# Reading a nanobody interface with a Hymenobacter protein

The target is a chemoreceptor zinc-binding domain-containing protein from Hymenobacter.

Target sequence: MSDDLKQEFDAARIKHMLFKSKLRSALFGSQTAEGPIRDPQQCAFGHWLTQRVLPDFGHLSESRELDRLHTQIHREASRLLDMHHAGQQDAAIAELTEINRLADQITRLLRTMEDSVRSGR

Starting nanobody, numbered sequentially along the chain: QVQLVESGGGLVQAGGSLRLSCAASGFTFSDEGMRWYRQAPGKEREWVAAISDDGGYTYYADSVKGRFTISRDNAKNTVYLQMNSLKPEDTAVYYCNVLRRTSRGRLVRYWGQGTQVTVSA

Folding the sequences together gives this model.
């Protein structure tokens, strides 16, 4: 049955949304652990990419692009946190537009990838 | 039936090298990606490396990047793991696997019996 794959991709979407929520909270002044925001290896979505996606689906171009975008969004998030801590809070918040653009690309790739994996590609 | 047979494990001193082989039968080897996993005493089995069906894409766990190289010979139905600069923490049973789709669309892993690698200090 393919219900397990659907649940897996639904969980990945939730992990991705949680990343966005944590970054926004930190930039608006909340005390949030920054490791999962800065380091792809501490991110639940990143763990899924390295333990499941690349090993099992790395033949799909969507998988490679997901990995690239995920690395990029953590790099950008880390930069925004640095700006926030340097007193540039308003500027960091204004740059959430770029984070949102990257996040939307990740969401679209997750859908395309799920379609490919469930269809047997 | 899918059959995977690992070989080439053994006892080696830290800093040494080993080459593992995994001979595959019971499926069209050139149509499937292959992977190496390892399981150390008291730990969960973890992914080590993956290679696409034609060898065009390779992926590595961070703990082995730069030291291990996965390769394949589709004419011999064999996947290899070259392990250099071995460390005591590389001590584990090493398994190859293939991921194949069932008639119901589920992805199922097939494992070999494993080959023991022991790295002494």
């Amino acid at each position: 049955m393919s219900d397990d794959l659907k649940q897996e991709f639904d969980a990945a979407r939730i992990k991705h949304m949680l990343f966005k929520s944590k970054l926004r909270s930190a930039l608006f002044g909340s005390q949030t652990a920054e490791g999962p925001i800065r380091d792809p290896q501490q991110c639940a979505f990143g763990h899924w990419l390295t333990q499941r996606v690349l090993p099992d689906f790395g033949h799909l171009s969507e998988s490679r692009e997901l990995d690239r975008l995920h690395t990029q969004i953590h790099r950008e998030a880390s930069r925004l946190l640095d700006m926030h801590h340097a007193g540039q809070q308003d500027a960091a918040i204004a740059e959430l537009t770029e984070i949102n653009r990257l996040a939307d690309q990740i969401t679209r790739l997750l859908r395309t990838m799920e379609d490919s994996v469930r269809s047997g590609r | 039936q899918v059959q995977l047979v690992e070989s080439g494990g053994g006892l080696v001193q830290a800093g040494g090298s080993l080459r593992l082989s995994c001979a595959a039968s019971g499926f069209t080897f050139s149509d499937e990606g292959m992977r190496w996993y390892r399981q150390a005493p008291g730990k969960e089995r973890e992914w080590v490396a993956a290679i696409s069906d034609d060898g065009g894409y390779t992926y590595y766990a961070d703990s082995v990047k730069g030291r291990f190289t996965i390769s394949r010979d589709n004419a011999k139905n064999t996947v290899y793991l070259q392990m250099n600069s071995l460390k005591p923490e590389d001590t584990a049973v090493y398994y190859c696997n293939v991921l194949r789709r069932t008639s119901r669309g589920r992805l199922v892993r097939y494992w070999g019996q494993g080959t023991q690698v022991t790295v002494s200090a």

Every structure and effect described here rests on computational prediction rather than measurement.

## The binder's CDR2 and CDR3 loops

Step 1. Would the binder mutations A50R and R106Y tighten or loosen the modelled grip on the target?

Prediction: Loosen it greatly, so the starting design remains the reference, the best design so far. In CDR2, A50 rests against target P55, while R106 in CDR3 touches target M1 and forms a salt bridge with target D4. The variant cannot be placed reliably. Arginine may be too bulky beside P55, but either mutation could be responsible.

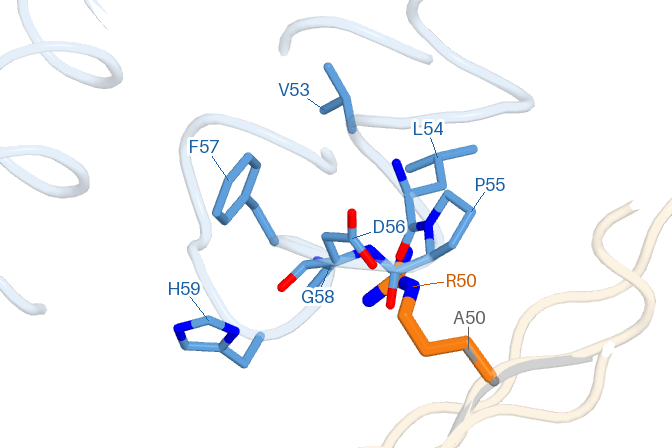
A50R laid onto the reference pose near target V53 to H59, with the old side chain gray, the new one orange and target residues blue. Here and below, any dashes link polar atoms that lie close in one sampled model; the text follows the consensus of the predictions, so the two can differ.

Step 2. Do Y59H and R106V make a better or a worse predicted binder?

Prediction: Neither; it stays comparable, and the reference stands. Histidine keeps Y59's packing against target L54 but loses target G58, and valine makes no steady contact. Binder Y57 trades its hydrogen bond to target R64 for one to the L54 backbone and gains packing against target G58 and H59, which may compensate.

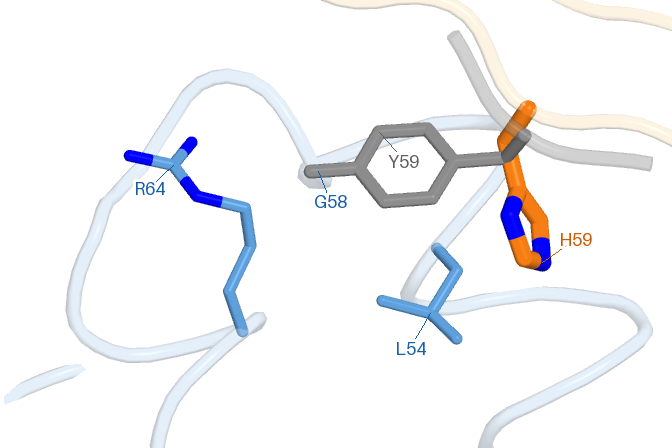
Y59H beside target L54, G58 and R64.

Step 3. In which direction does R101Y push predicted binding?

Prediction: Sharply downward. Binder R101 hydrogen-bonds to the backbone of target V117 and lies against G120, near the target's C-terminus. With tyrosine in this design, no trustworthy pose emerges, so the contacts do not explain the drop.

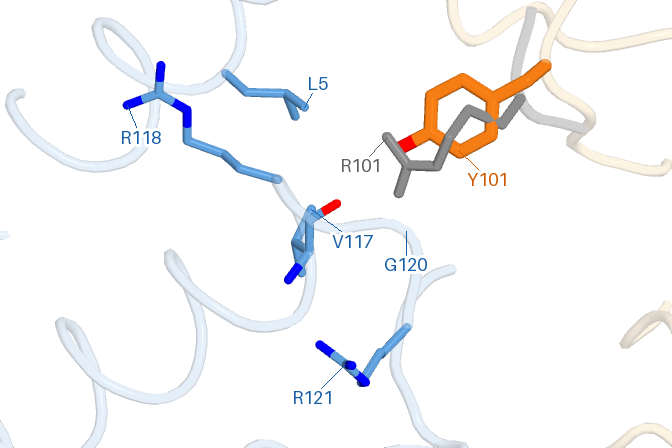
R101Y laid onto the reference pose near target V117, G120 and R121.

Step 4. Going by predicted binding, would I regret ordering Y57G with R101L?

Prediction: Probably; binding gets much worse. Binder Y57 packs against and hydrogen-bonds to target R64, and glycine has no side chain to do either. Leucine lacks the polar tip that R101 can offer target V117. Either loss might explain why the variant has no dependable placement.

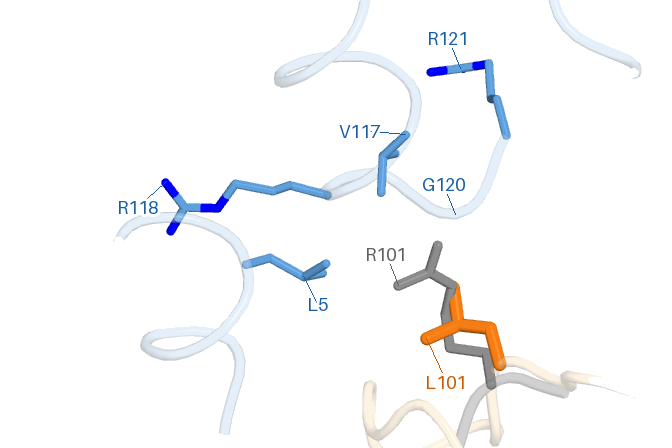
R101L laid onto the reference pose near target V117, G120 and R121.

## Around target P55 and D56

Step 5. Would Y57V with L99R tighten or loosen the modelled grip?

Prediction: Loosen it greatly, leaving the pose uncertain. Binder L99 lies against target D56, so arginine might seem a natural partner. However, binder R35 and R109 already pair with that aspartate, and another positive charge may be too much. Losing the Y57 ring could matter just as much.

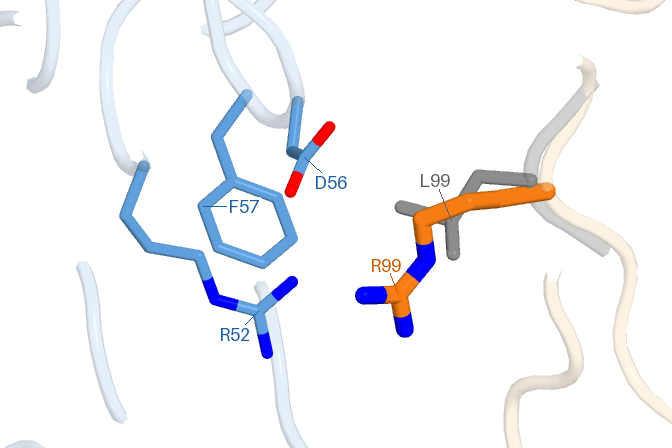
L99R laid onto the reference pose beside target R52, D56 and F57.

Step 6. Do A50V and L99F make a better or a worse predicted binder?

Prediction: A worse binder. Valine still meets target P55, and phenylalanine reaches target F57 as well as D56. Binder Y57 gains target G58 but loses its hydrogen bond to R64, while binder Y59 lets go of G58. The larger side chains may fit less comfortably despite the added packing.

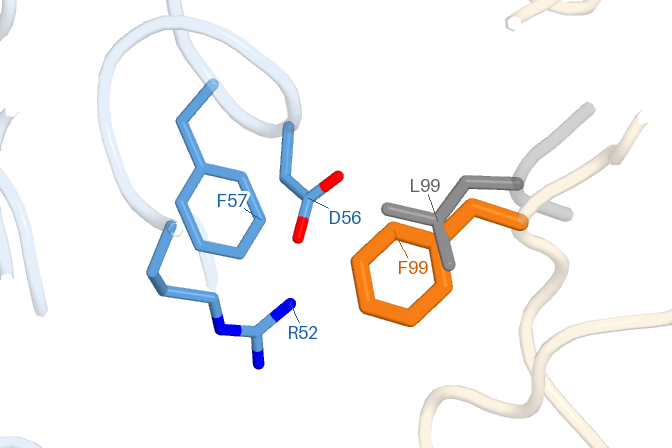
L99F beside target R52, D56 and F57.

Step 7. In which direction does A50P push predicted binding?

Prediction: Sharply upward, and this variant becomes the reference. Like alanine, proline sits against target P55, but its neighbors adjust. Framework residue W47 gains a hydrogen bond to the backbone of target T50. Binder Y57 switches its hydrogen bond from target R64 to the L54 backbone and picks up target G58, which binder Y59 releases. Proline's compact, rigid ring plausibly settles this surface against the target backbone.

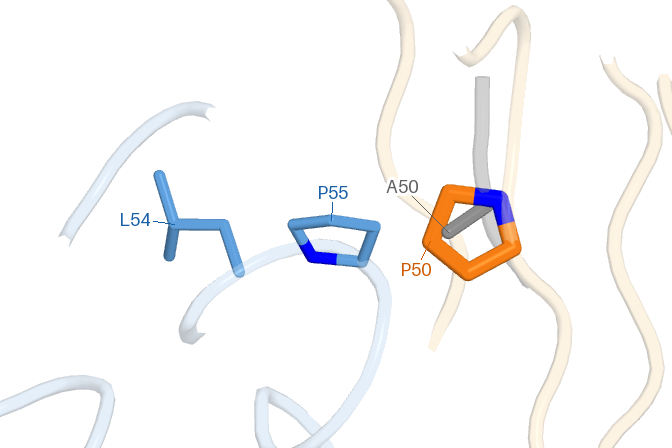
A50P beside target L54 and P55.

## CDR2 beside target H59

Step 8. Going by predicted binding, would I regret ordering S52V?

Prediction: Probably; binding gets much worse. Binder S52 only grazes target H59, yet the valine variant has no reliable pose. So faint a contact explains little, though the loop may need a small or polar residue here.

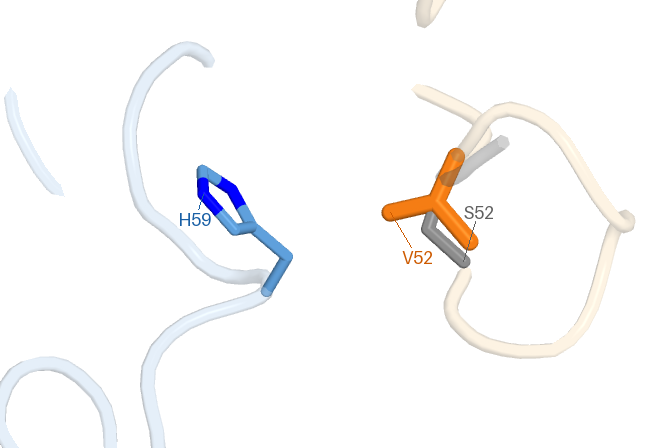
S52V beside target H59.

Step 9. Would Y57H tighten or loosen the modelled grip?

Prediction: Loosen it greatly. Binder Y57 bonds to the target L54 backbone and spans target G58, H59 and R64, whereas histidine keeps only H59. The pose shifts: binder P50 moves from target P55 to H59, and binder R35 and W47 lose their hydrogen bonds to target P55 and T50. New contacts from binder R35 and Y37 to target D56 do not make up for this. Tyrosine's longer reach appears to keep the interface aligned.

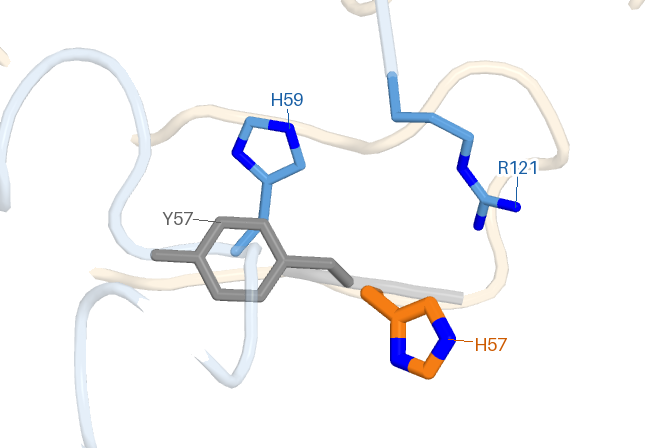
Y57H near target H59 and R121, with the reference binder laid onto the new pose.

## Side chains facing target L54 to D56

Step 10. Do L99K and R106H make a better or a worse predicted binder?

Prediction: A far worse binder, with no convincing pose. In the reference, R106 only brushes target S2 and D4, while L99 lies against target D56. As in step 5, extra positive charge at position 99 may be unwelcome, although neither step isolates it.

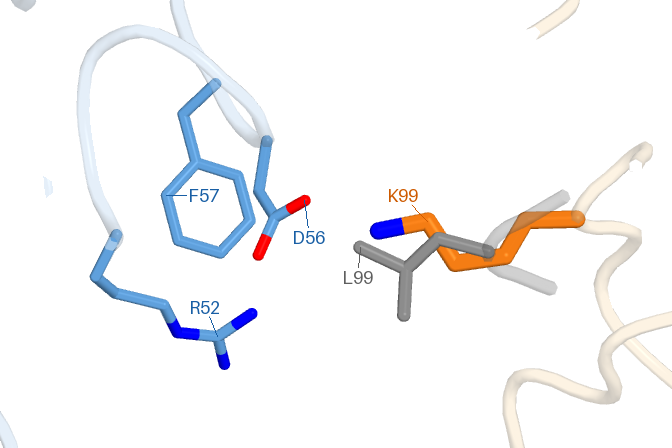
L99K beside target R52, D56 and F57.

Step 11. In which direction do R35Y and R106H push predicted binding?

Prediction: Steeply downward. In CDR1, R35 forms a salt bridge with target D56 and hydrogen-bonds to the backbone of P55 and D56. The variant's placement is unresolved, but neutral tyrosine cannot supply that charge pairing. This seems a likelier cause than the accompanying change at the lightly engaged R106.

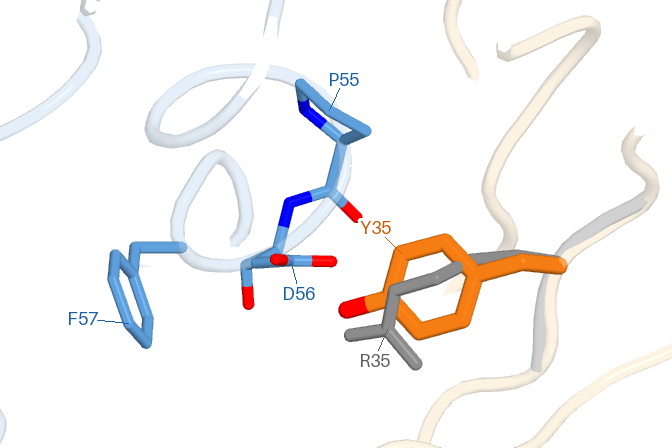
R35Y laid onto the reference pose beside target P55, D56 and F57.

Step 12. Going by predicted binding, would I regret ordering P50F?

Prediction: Probably; binding gets much worse. Binder P50 nestles against target P55, and no credible complex emerges with phenylalanine. A large aromatic ring probably crowds this close approach, and proline's backbone constraint is lost too.

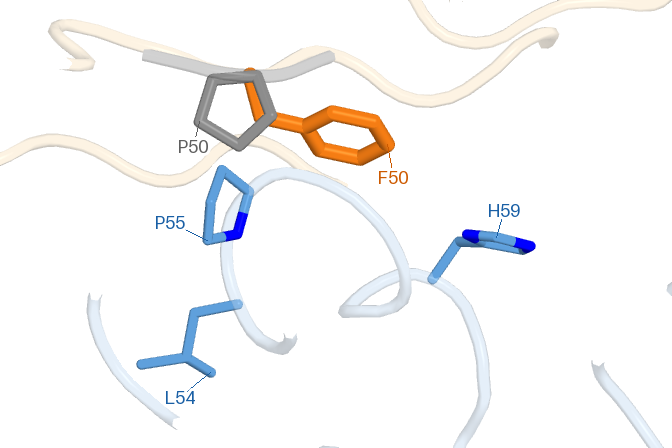
P50F laid onto the reference pose beside target L54, P55 and H59.

Step 13. Would P50V with Y57H tighten or loosen the modelled grip?

Prediction: Loosen it greatly. The pair replaces both the proline facing target P55 and the tyrosine bonded to target L54, and the new contacts cannot be assigned. Y57H is already very damaging alone, so valine's share is unclear.

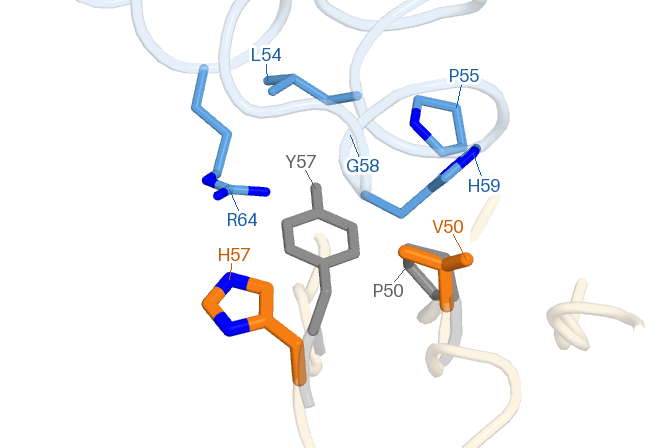
Y57H and P50V laid onto the reference pose near target L54, P55, G58, H59 and R64.

## The target's chain ends and the CDR2 face

Step 14. Do R101Y and R106D make a better or a worse predicted binder?

Prediction: A better binder, and both mutations join A50P in the reference. Binder Y101 keeps arginine's contacts with target V117 and G120, adding packing against V117 and a hydrogen bond to the target R121 backbone. Binder D106 only skims target S2. The ring may cover the target's C-terminal end better, but R101Y alone fares badly in step 3. The gain therefore seems to involve P50, D106 or both.

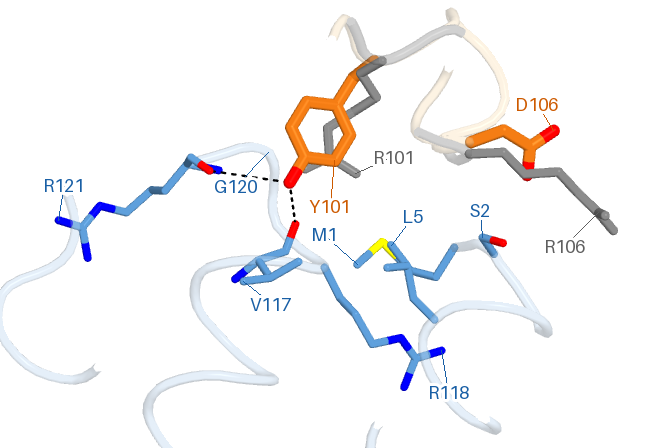
R101Y and R106D near target M1, S2, V117, G120 and R121.

Step 15. In which direction do P50A and Y59L push predicted binding?

Prediction: Steeply downward, with no dependable pose. In the reference, P50 meets target P55 and binder Y59 meets target L54. Undoing the favorable proline is a plausible cause, though replacing a flat ring with branched leucine may contribute.

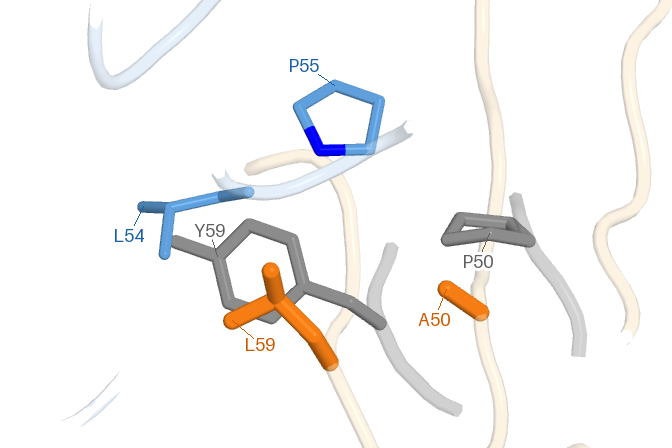
Y59L and P50A beside target L54 and P55.

Step 16. Going by predicted binding, would I regret ordering Y57T?

Prediction: Probably; binding gets much worse, and the variant cannot be positioned with confidence. Threonine retains a hydroxyl, but is probably too short to bond to the target L54 backbone while covering target G58, H59 and R64 as tyrosine does.

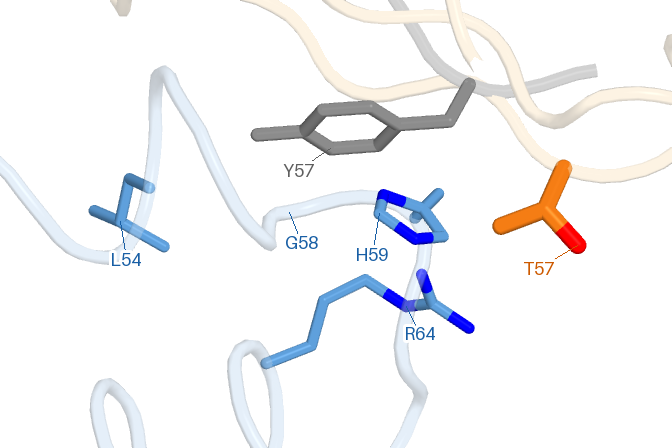
Y57T beside target L54, G58, H59 and R64.

## The whole interface

The best design overall is the reference from step 14, carrying A50P, R101Y and R106D. Its interface is modelled with confidence, and it is predicted to bind far better than the starting nanobody.

Final sequence: QVQLVESGGGLVQAGGSLRLSCAASGFTFSDEGMRWYRQAPGKEREWVAPISDDGGYTYYADSVKGRFTISRDNAKNTVYLQMNSLKPEDTAVYYCNVLRYTSRGDLVRYWGQGTQVTVSA

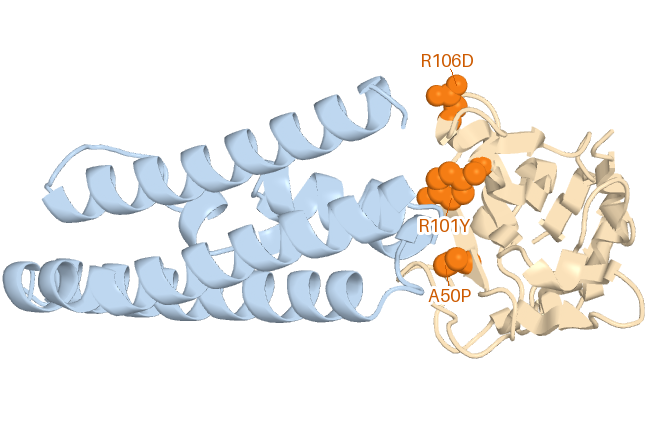
The final complex, with the target pale blue, the binder pale orange and the side chains from A50P, R101Y and R106D as orange spheres.

The predictions favor a binder centered on target L54, P55 and D56. They prefer compact proline at binder position 50 against P55, with W47 and Y57 nearby to pack and hydrogen-bond to the target backbone. Binder R35 and R109 supply positive charge to target D56, while uncharged L99 packs beside it.

At the edges, hydrophobic binder L107 meets target L5 and F57. Binder Y101 covers the target's C-terminal end, but is favored only in the design that also has P50 and D106. Binder positions 59 and 106 show some latitude, since histidine and valine together are tolerated in the starting design.

In the binder, the predictions argue against bulk at position 50, smaller replacements for Y57, and valine at position 52. Less certainly, because the evidence comes from paired mutations, they also discourage removing the charge of R35 or adding a positive charge at position 99.